The starting design was an antibody Fv modeled against a DUF1659 domain-containing protein from Eubacteriaceae, sitting across a target helix and the loop that follows it.

Target: MAVEANIISTKMQLKLNTGLDEKGKEIIKTKTYSNVKPDAKDQVIYDIASSLAVLQQHDLEEIHRVNDTILISME

Starting Fv: VH: EVQLVESGPALVKPTQTLTLTCSFSGFSLSTSGVGVSWIRQPPGKALEWLALIFSSRKFTYITYSSSLKTRLTISKDTSKSQVVLTMTNMDPVDTATYYCAREVRSETEDYLDIDLWGRGTLVTVSS VL: QPVLTQPPSASGTPGQRVTISCSGSSSNIGSYPVSWYQQVPGTAPKLLIYGNSNRPSGVPDRFSGSKSATSASLAISGLQSEDEADYYCAAYYISGSLGLVFGGGTKLTVL

The two are predicted to dock like this:
């Protein structure tokens, strides 16, 4: 019995620095893009996210890929 | 004041590489939310965007016109307040006035605009 | 390659109102703000309208911009002889990477 992982949905997230709180810690806001093909290459996602980030009001901190993965038993 | 000035050769032969320098003052590319674009305009024709180099706190973004990307390289020297554009394999159809321009991030909305243009430099590509 | 389409020319008499259209697609004007640039012959362009409808400091309020769906419009009211220039719309787009596209330009003549 083998278990395989299938990505069933993929999201791309921009982590944006919107400033500092009263304690001087960075406030990070997340913009999420849900129409990402599960088989998209990481480099393609990074390039699109970088392009979107140039247009953002706030500085980009991180780019995240979020996969929702189903585990299936393969007999 | 805030200004940008293009410099480079006025005449280039076909197949040669063009190197243009944008020297700017009154702002810094170490500042987040500021970039420099190159735009060209053939005599009597429309504006054509070529490239952007844009500064963010953790990232420097570089992007090129898709039709010209294999011929273009853009770089910056923050300490000299300069941006350099290199364009390979020049052809007579590349004859144009070349502008560098400042792009700035909006403080209130998610977009970027060219708020200042250099005076341009005419580059003639002649056999 | 994205295209923004403008009429090649427009004209009006002093005091009148002229509009210049800019037609694009969902991937540019439909997704990103439109900017307009004025270019007096022999000079560099200058920013006239940003964010679809905003005027930078120093641009008279007789210049106005608007956007509907995938089209944008520049309106010039109270037309003056110094308004004779070329006008370009521009918008960003993302196709693998960020790009900027200009319209073909409109030559405005003040009769």
């Amino acid at each position: 019995m083998a278990v395989e992982a299938n990505i069933i949905s993929t999201k791309m997230q921009l982590k944006l620095n919107t400033g500092l709180d009263e304690k001087g810690k960075e406030i990070i806001k997340t913009k999420t893009y849900s129409n990402v093909k599960p088989d998209a290459k990481d480099q393609v996602i990074y390039d699109i996210a970088s392009s979107l980030a140039v247009l953002q009001q706030h500085d980009l901190e991180e780019i995240h890929r979020v996969n929702d993965t189903i585990l299936i038993s393969m007999e | 004041e805030v200004q940008l000035v293009e410099s480079g050769p006025a005449l280039v032969k076909p197949t040669q590489t063009l190197t243009l320098t944008c020297s700017f003052s009154g702002f810094s590319l170490s500042t987040s939310g500021v970039g420099v674009s190159w735009i060209r305009q053939p005599p009597g024709k429309a504006l054509e965007w070529l490239a952007l180099i844009f500064s963010s706190r953790k990232f420097t973004y570089i992007t090129y016109s898709s039709s010209l990307k294999t011929r273009l390289t853009i770089s910056k020297d923050t300490s000299k307040s300069q941006v350099v554009l290199t364009m390979t394999n020049m052809d007579p159809v590349d004859t144009a006035t070349y502008y560098c321009a400042r792009e700035v991030r909006s403080e209130t909305e998610d977009y970027l605009d060219i708020d200042l243009w250099g005076r341009g430099t005419l580059v003639t590509v002649s056999s | 390659q994205p295209v923004l389409t403008q009429p090649p020319s427009a004209s009006g008499t002093p005091g009148q109102r002229v509009t210049i259209s800019c037609s694009g697609s969902s991937s540019n004007i439909g997704s990103y703000p439109v900017s307009w640039y004025q270019q007096v012959p022999g000079t560099a362009p200058k920013l006239l309208i940003y964010g679809n409808s905003n005027r930078p400091s120093g641009v008279p309020d007789r210049f106005s911009g608007s956007k509907s769906a995938t089209s944008a419009s520049l309106a010039i009211s109270g037309l003056q002889s110094e308004d004779e220039a070329d006008y370009y719309c521009a918008a960003y787009y993302i196709s693998g990477s960020l790009g900027l596209v200009f319209g073909g330009g409109t030559k405005l003549t003040v009769l």

Numbering runs sequentially along each chain, with no antibody scheme applied. The light chain, mainly through CDR-L3, covered target Ser51, Leu52, Val54 and Leu55 on the helix. Heavy CDR-H3 followed the target loop around Gln56, Gln57 and Asp59, while CDR-H2 stretched from the helix to target Glu26 and Glu61. Nothing was measured: every structure and outcome here came from a prediction model.

When heavy Ser56 to Thr and heavy Arg105 to Lys were applied, contact with the target was predicted to weaken. Ser56 had only grazed target Asp59, but Arg105 had formed a salt bridge with it and a hydrogen bond to the target Gln56 backbone. Lysine keeps the charge without arginine's broad hydrogen-bonding head, which may have mattered, though the mutant had no reliable pose to inspect.

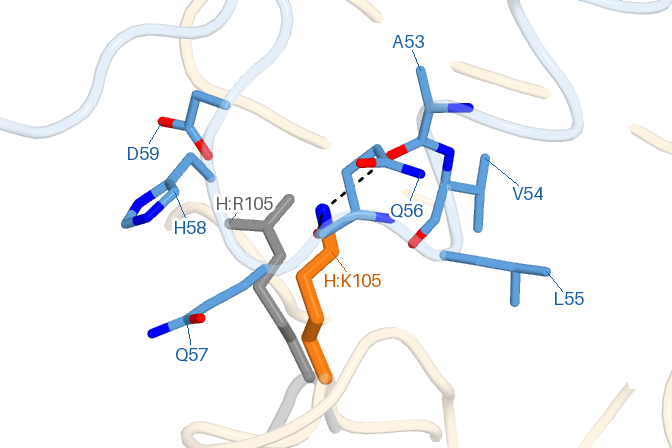
Heavy Arg105 to Lys beside target Gln56, Gln57 and Asp59, with the old side chain gray, the new one orange and target residues blue. Only one of the repeated predictions is pictured each time, with dashes for its possible hydrogen bonds; the text counts only contacts that most of the models share.

The predicted effect of light Tyr32 to His with light Ser97 to Asn, judged against the incumbent, was about neutral. The smaller histidine only brushed target Leu55, where tyrosine had rested, and position 97 stayed peripheral. Heavy Glu107 also lost its backbone hydrogen bond to target Gln57. The starting design was kept.

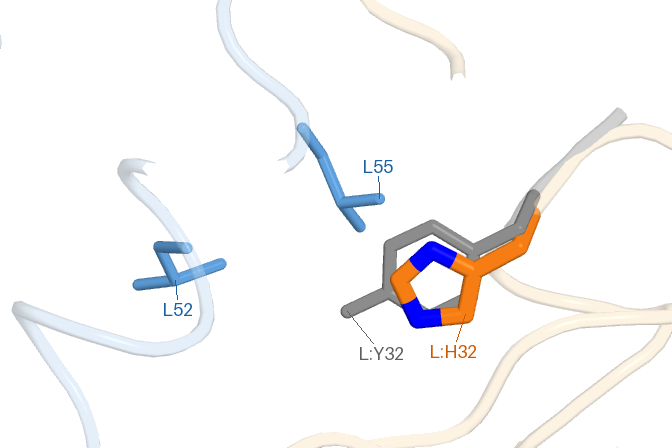
Light Tyr32 to His near target Leu52 and Leu55.

Introduced on its own, heavy Glu107 to Arg had essentially no effect on predicted binding. The backbone hydrogen bond to target Gln57 faded to a glancing contact. Glutamate had made no salt bridge, which probably explains why reversing the charge was tolerated. The mutation was not kept.

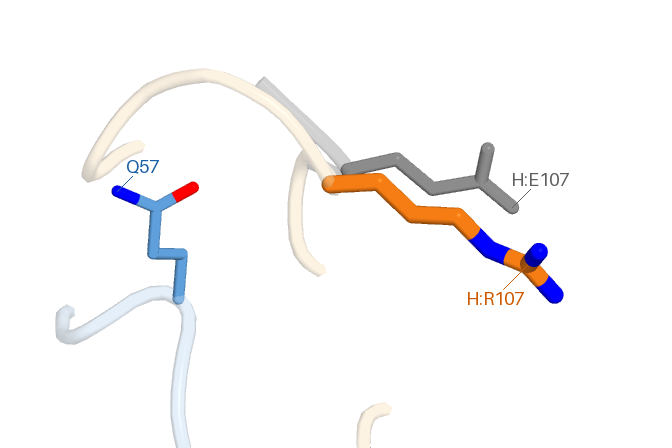
Heavy Glu107 to Arg beside target Gln57.

Heavy Tyr111 to Arg: a better predicted binder. Both residues made the same backbone-to-backbone hydrogen bond with target Leu55, but nearby heavy Glu109 gained a backbone bond to target Gln57. The arginine may therefore have acted indirectly, by settling CDR-H3. This mutant became the incumbent.

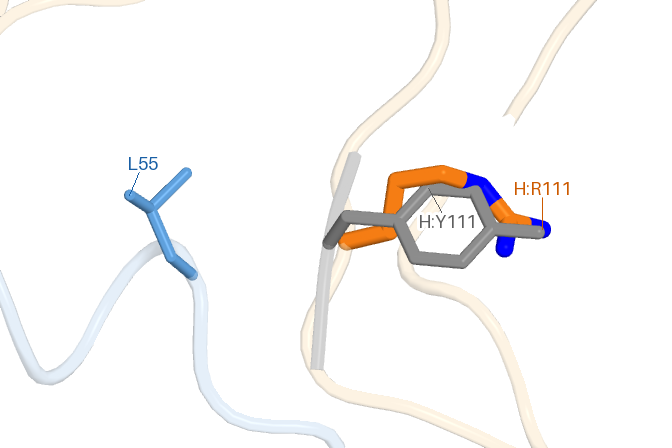
Heavy Tyr111 to Arg beside target Leu55.

Modeled next was heavy Tyr61 to Thr with heavy Glu107 to Arg, and the pair appeared to enhance predicted binding. In CDR-H2, Tyr61 had lain over target Ser50, Ser51 and Val54, hydrogen bonding to Ser51. Threonine bonded to Ser50 instead and kept touching Val54, its hydroxyl and methyl suiting that mixed surface. Heavy Phe59 gained contact with target Glu61, and heavy Leu112 with target Leu55. Arg107 only skimmed target Gln57 and had been neutral earlier, so threonine was the likelier contributor, though it was never tried alone. Both were carried forward.

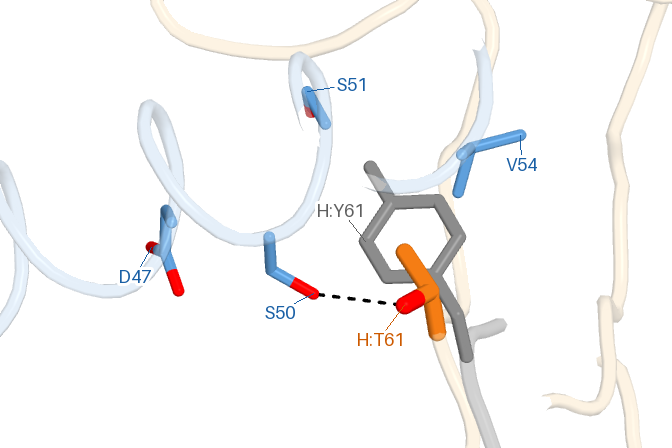
Heavy Tyr61 to Thr near target Ser50, Ser51 and Val54.

With heavy Gly33 to Lys and heavy Leu112 to Phe, the modeled interaction was severely undermined. The new CDR-H1 lysine merely grazed the target loop, and phenylalanine met target Leu55 as leucine had. However, heavy Asp110 lost its salt bridge to target Lys31, and heavy Arg105 and Glu109 lost hydrogen bonds to target Gln57. Added bulk may have displaced CDR-H3, but neither mutation could be singled out.

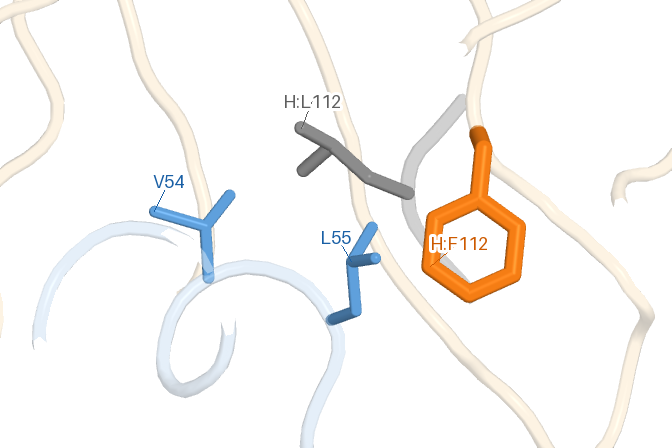
Heavy Leu112 to Phe beside target Val54 and Leu55.

When the reversion heavy Arg111 to Tyr was applied, contact with the target was expected to weaken. The backbone bond to target Leu55 survived, while heavy Glu109 lost its bond to target Gln57. That mirrored the forward mutation and supported an indirect role for Arg111, which stayed.

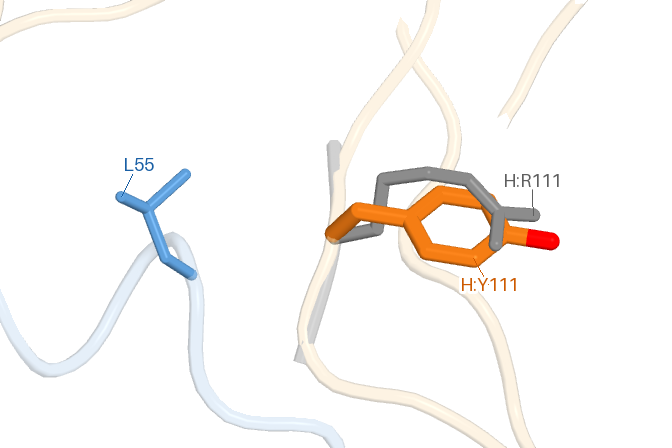
Heavy Arg111 to Tyr beside target Leu55.

The effect of heavy Ser56 to Lys with heavy Asp110 to Arg on predicted binding was a large reduction. Asp110 had paired with target Lys31, leaned on Gln56 and hydrogen bonded to the Gln57 backbone. Arginine, likely a poor neighbor for that lysine, traded all this for a bond to the target Leu55 backbone. Lys56 did form a salt bridge with target Asp59, but the pose shifted and heavy Lys58 lost its own with target Glu61.

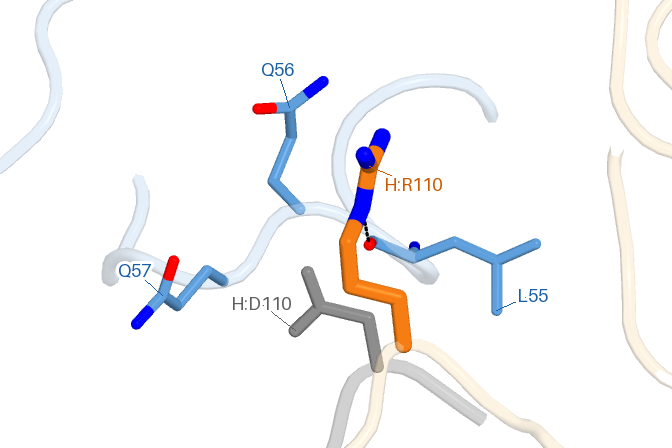
Heavy Asp110 to Arg near target Leu55, Gln56 and Gln57, with the old binder laid onto the new pose.

Introduced together, heavy Thr108 to Gln and heavy Asp110 to Ser impaired predicted binding. Position 108 stayed marginal, while the short, neutral serine gave up the salt bridge to target Lys31. Heavy Arg105 also came away from target Gln56 and Gln57, and a new salt bridge from heavy Arg107 to target Asp59 evidently did not compensate.

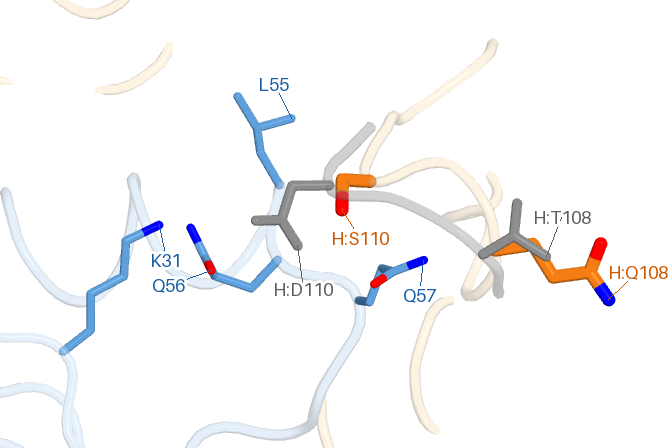
Heavy Asp110 to Ser and Thr108 to Gln near target Lys31, Leu55, Gln56 and Gln57.

Heavy Arg57 to Asn with light Leu98 to Trp: a much worse predicted binder. Arg57 had paired with target Glu26, Asp59 and Glu61, and Leu98 had nestled against target Ser51, Val54 and Leu55. Losing the charge or crowding the helix could each have been responsible, but the model could not place this mutant with confidence.

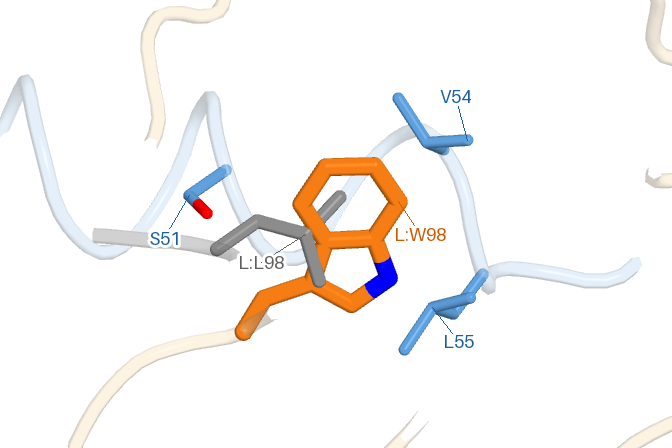
Light Leu98 to Trp near target Ser51, Val54 and Leu55.

Light Pro33 to Ser was modeled next and appeared to leave predicted binding about the same. Neither residue at this CDR-L1 position made steady contact with the target, and the incumbent stood.

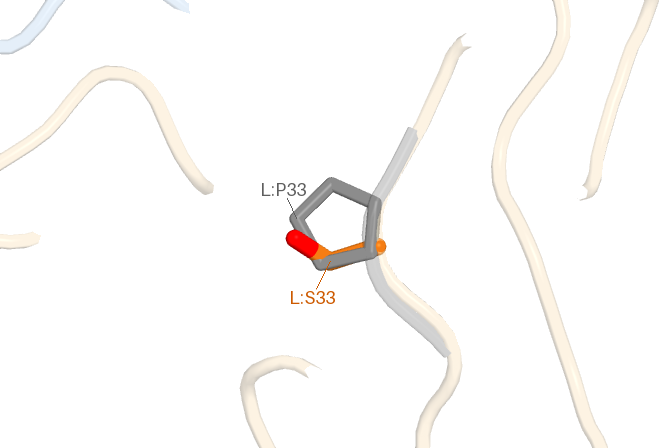
Light Pro33 to Ser, with no target residue close enough to draw.

Under heavy Ser56 to Asn and heavy Lys58 to Arg, the computed interaction was undermined. Asparagine gained hydrogen bonds to the backbone of target Ala53 and Leu60. Arginine, though still positive, swapped the lysine's salt bridge with target Glu61 for a bond to its backbone, and heavy Glu109 let go of target Gln57. Those losses apparently outweighed the new bonds.

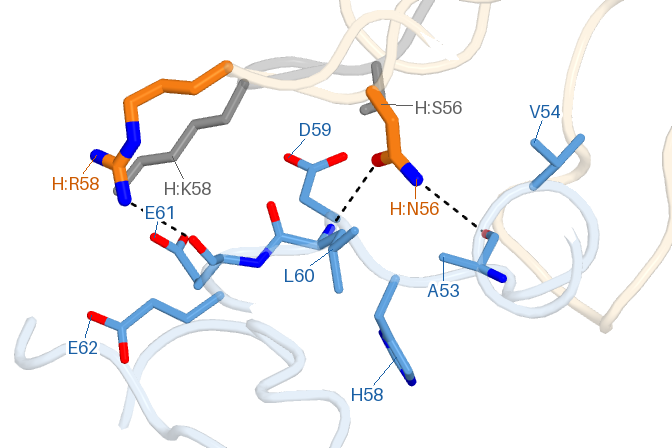
Heavy Ser56 to Asn and Lys58 to Arg near target Ala53, Leu60 and Glu61.

When heavy Asp110 to Phe and light Tyr92 to Met were applied, contact with the target was predicted to weaken sharply. Phenylalanine lay against target Leu55 and Gln57 but could not pair with Lys31, and heavy Arg105 again slipped off target Gln56 and Gln57. In CDR-L3, methionine failed to keep the tyrosine's contact with target Leu55, so both sites lost something.

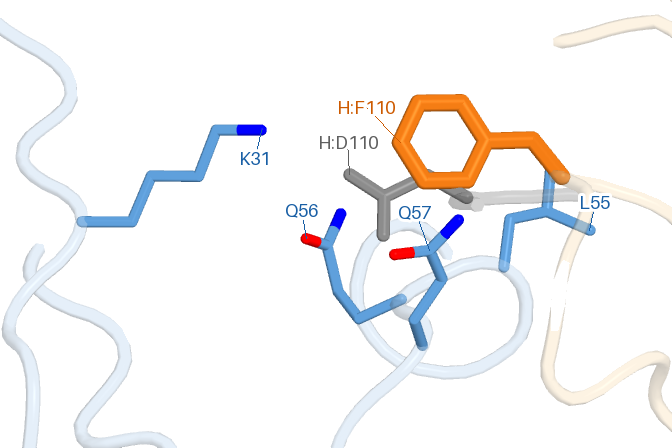
Heavy Asp110 to Phe near target Lys31, Leu55, Gln56 and Gln57.

The predicted effect of heavy Phe54 to Met, relative to the incumbent, was a steep reduction. Methionine still touched target Val54, yet hydrogen bonds vanished from heavy Thr61 to target Ser50 and from heavy Arg105 and Glu109 to target Gln57. The rigid ring may have braced CDR-H2 and CDR-H3 in a way a flexible chain could not.

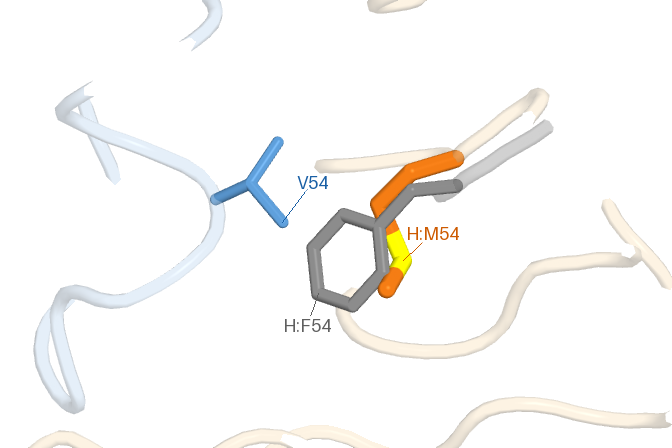
Heavy Phe54 to Met beside target Val54.

Introduced as a set, heavy Gly33 to Lys, Val36 to Asp and Glu103 to Gly improved predicted binding. None of these CDR-H1 and CDR-H3 positions touched the target steadily, before or after. Heavy Leu52 gained contact with target Val54, heavy Thr61 bonded to the target Ser50 backbone, and heavy Arg107 to target Gln57. Meanwhile heavy Arg105 and Glu109 lost their bonds to that glutamine, and heavy Leu112 left target Leu55. The contacts did not clearly explain the gain, though the loops may have resettled. Lys33 had also appeared in a much poorer mutant, so context seemed to matter. All three joined the incumbent.

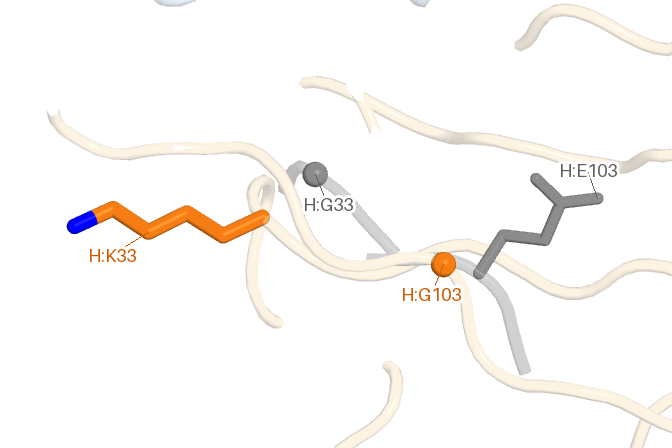
Heavy Gly33 to Lys and Glu103 to Gly, with no target residue close enough to draw.

Heavy Thr61 to Ala, Glu109 to Asp and Asp110 to Tyr: a far worse predicted binder. The mutations removed the hydroxyl serving target Ser50 and the carboxylate serving target Lys31, while position 109 had been marginal. No dependable pose emerged to apportion the damage.

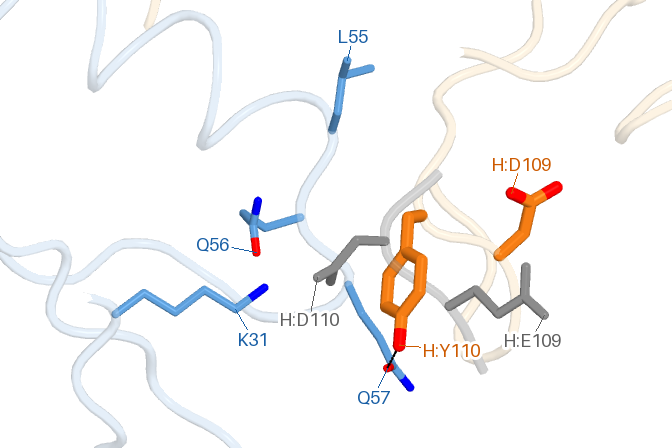
Heavy Asp110 to Tyr and Glu109 to Asp near target Lys31, Leu55, Gln56 and Gln57.

Heavy Lys58 to Asp with heavy Asp110 to Tyr was then modeled, and it appeared to impair predicted binding badly. Asp58 lost touch with target Glu61, as expected of like charges. Tyr110 only brushed target Leu55 and Gln56, leaving the Lys31 salt bridge broken, and even the backbone bond from heavy Arg111 to target Leu55 disappeared.

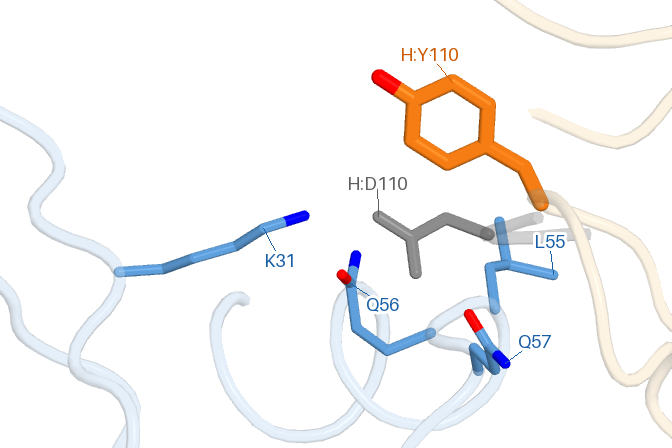
Heavy Asp110 to Tyr near target Lys31, Leu55, Gln56 and Gln57.

With heavy Ser32 to Val, heavy Thr61 to Ser and light Gly96 to Tyr, the modeled interaction was greatly undermined. Ser61 kept the bond to the target Ser50 backbone but lost the side-chain bond and the snug contact with Ser50 and Val54, perhaps for want of threonine's methyl. Val32 gave up a faint contact with target Asp59, Tyr96 only grazed target Ile48, and light Ile94 left target Ser51. Any of the three mutations could have contributed.

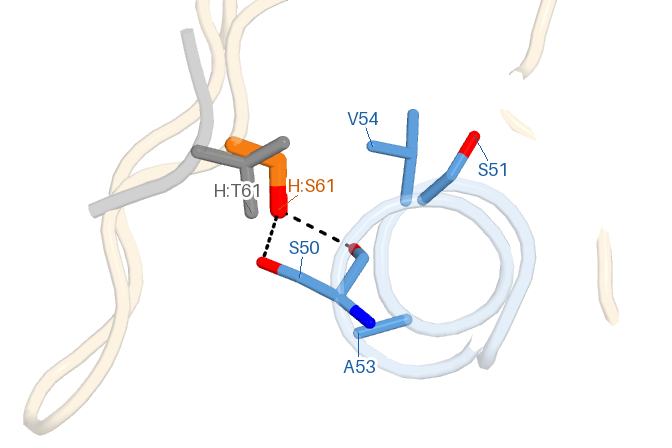
Heavy Thr61 to Ser near target Ser50, Ser51 and Val54.

The best design overall carried heavy Gly33 to Lys, Val36 to Asp, Tyr61 to Thr, Glu103 to Gly, Glu107 to Arg and Tyr111 to Arg, with the light chain unchanged. It was predicted to bind far better than the start, with moderate confidence in its interface.

Final Fv: VH: EVQLVESGPALVKPTQTLTLTCSFSGFSLSTSKVGDSWIRQPPGKALEWLALIFSSRKFTTITYSSSLKTRLTISKDTSKSQVVLTMTNMDPVDTATYYCARGVRSRTEDRLDIDLWGRGTLVTVSS VL: QPVLTQPPSASGTPGQRVTISCSGSSSNIGSYPVSWYQQVPGTAPKLLIYGNSNRPSGVPDRFSGSKSATSASLAISGLQSEDEADYYCAAYYISGSLGLVFGGGTKLTVL

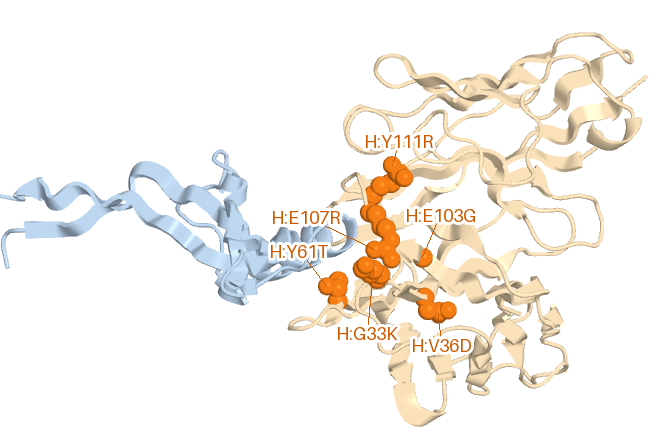
The final complex, with the target pale blue, the binder pale orange and side chains that differ from the start as orange spheres.

On the target helix, the predictions favored hydrophobic cover for Val54 and Leu55, supplied by heavy Leu52 and Phe54 and light Tyr32, Tyr92 and Leu98. The ring at heavy 54 mattered even when tested alone, and threonine at heavy 61 suited target Ser50. Around the helix they favored matched charges: heavy Arg57 and Lys58 for target Glu26 and Glu61, heavy Arg105 for target Asp59, and heavy Asp110 for target Lys31. Arginine beat tyrosine at heavy 111, apparently by helping CDR-H3 hydrogen bond along the target loop.

The predictions argued against disturbing those charge pairs. Every mutant lacking Asp110 did worse, although each also carried another mutation. Even swaps between lysine and arginine at heavy 58 and 105 turned up in poorer mutants, as did serine or alanine at heavy 61 and added bulk at heavy 112 or light 98.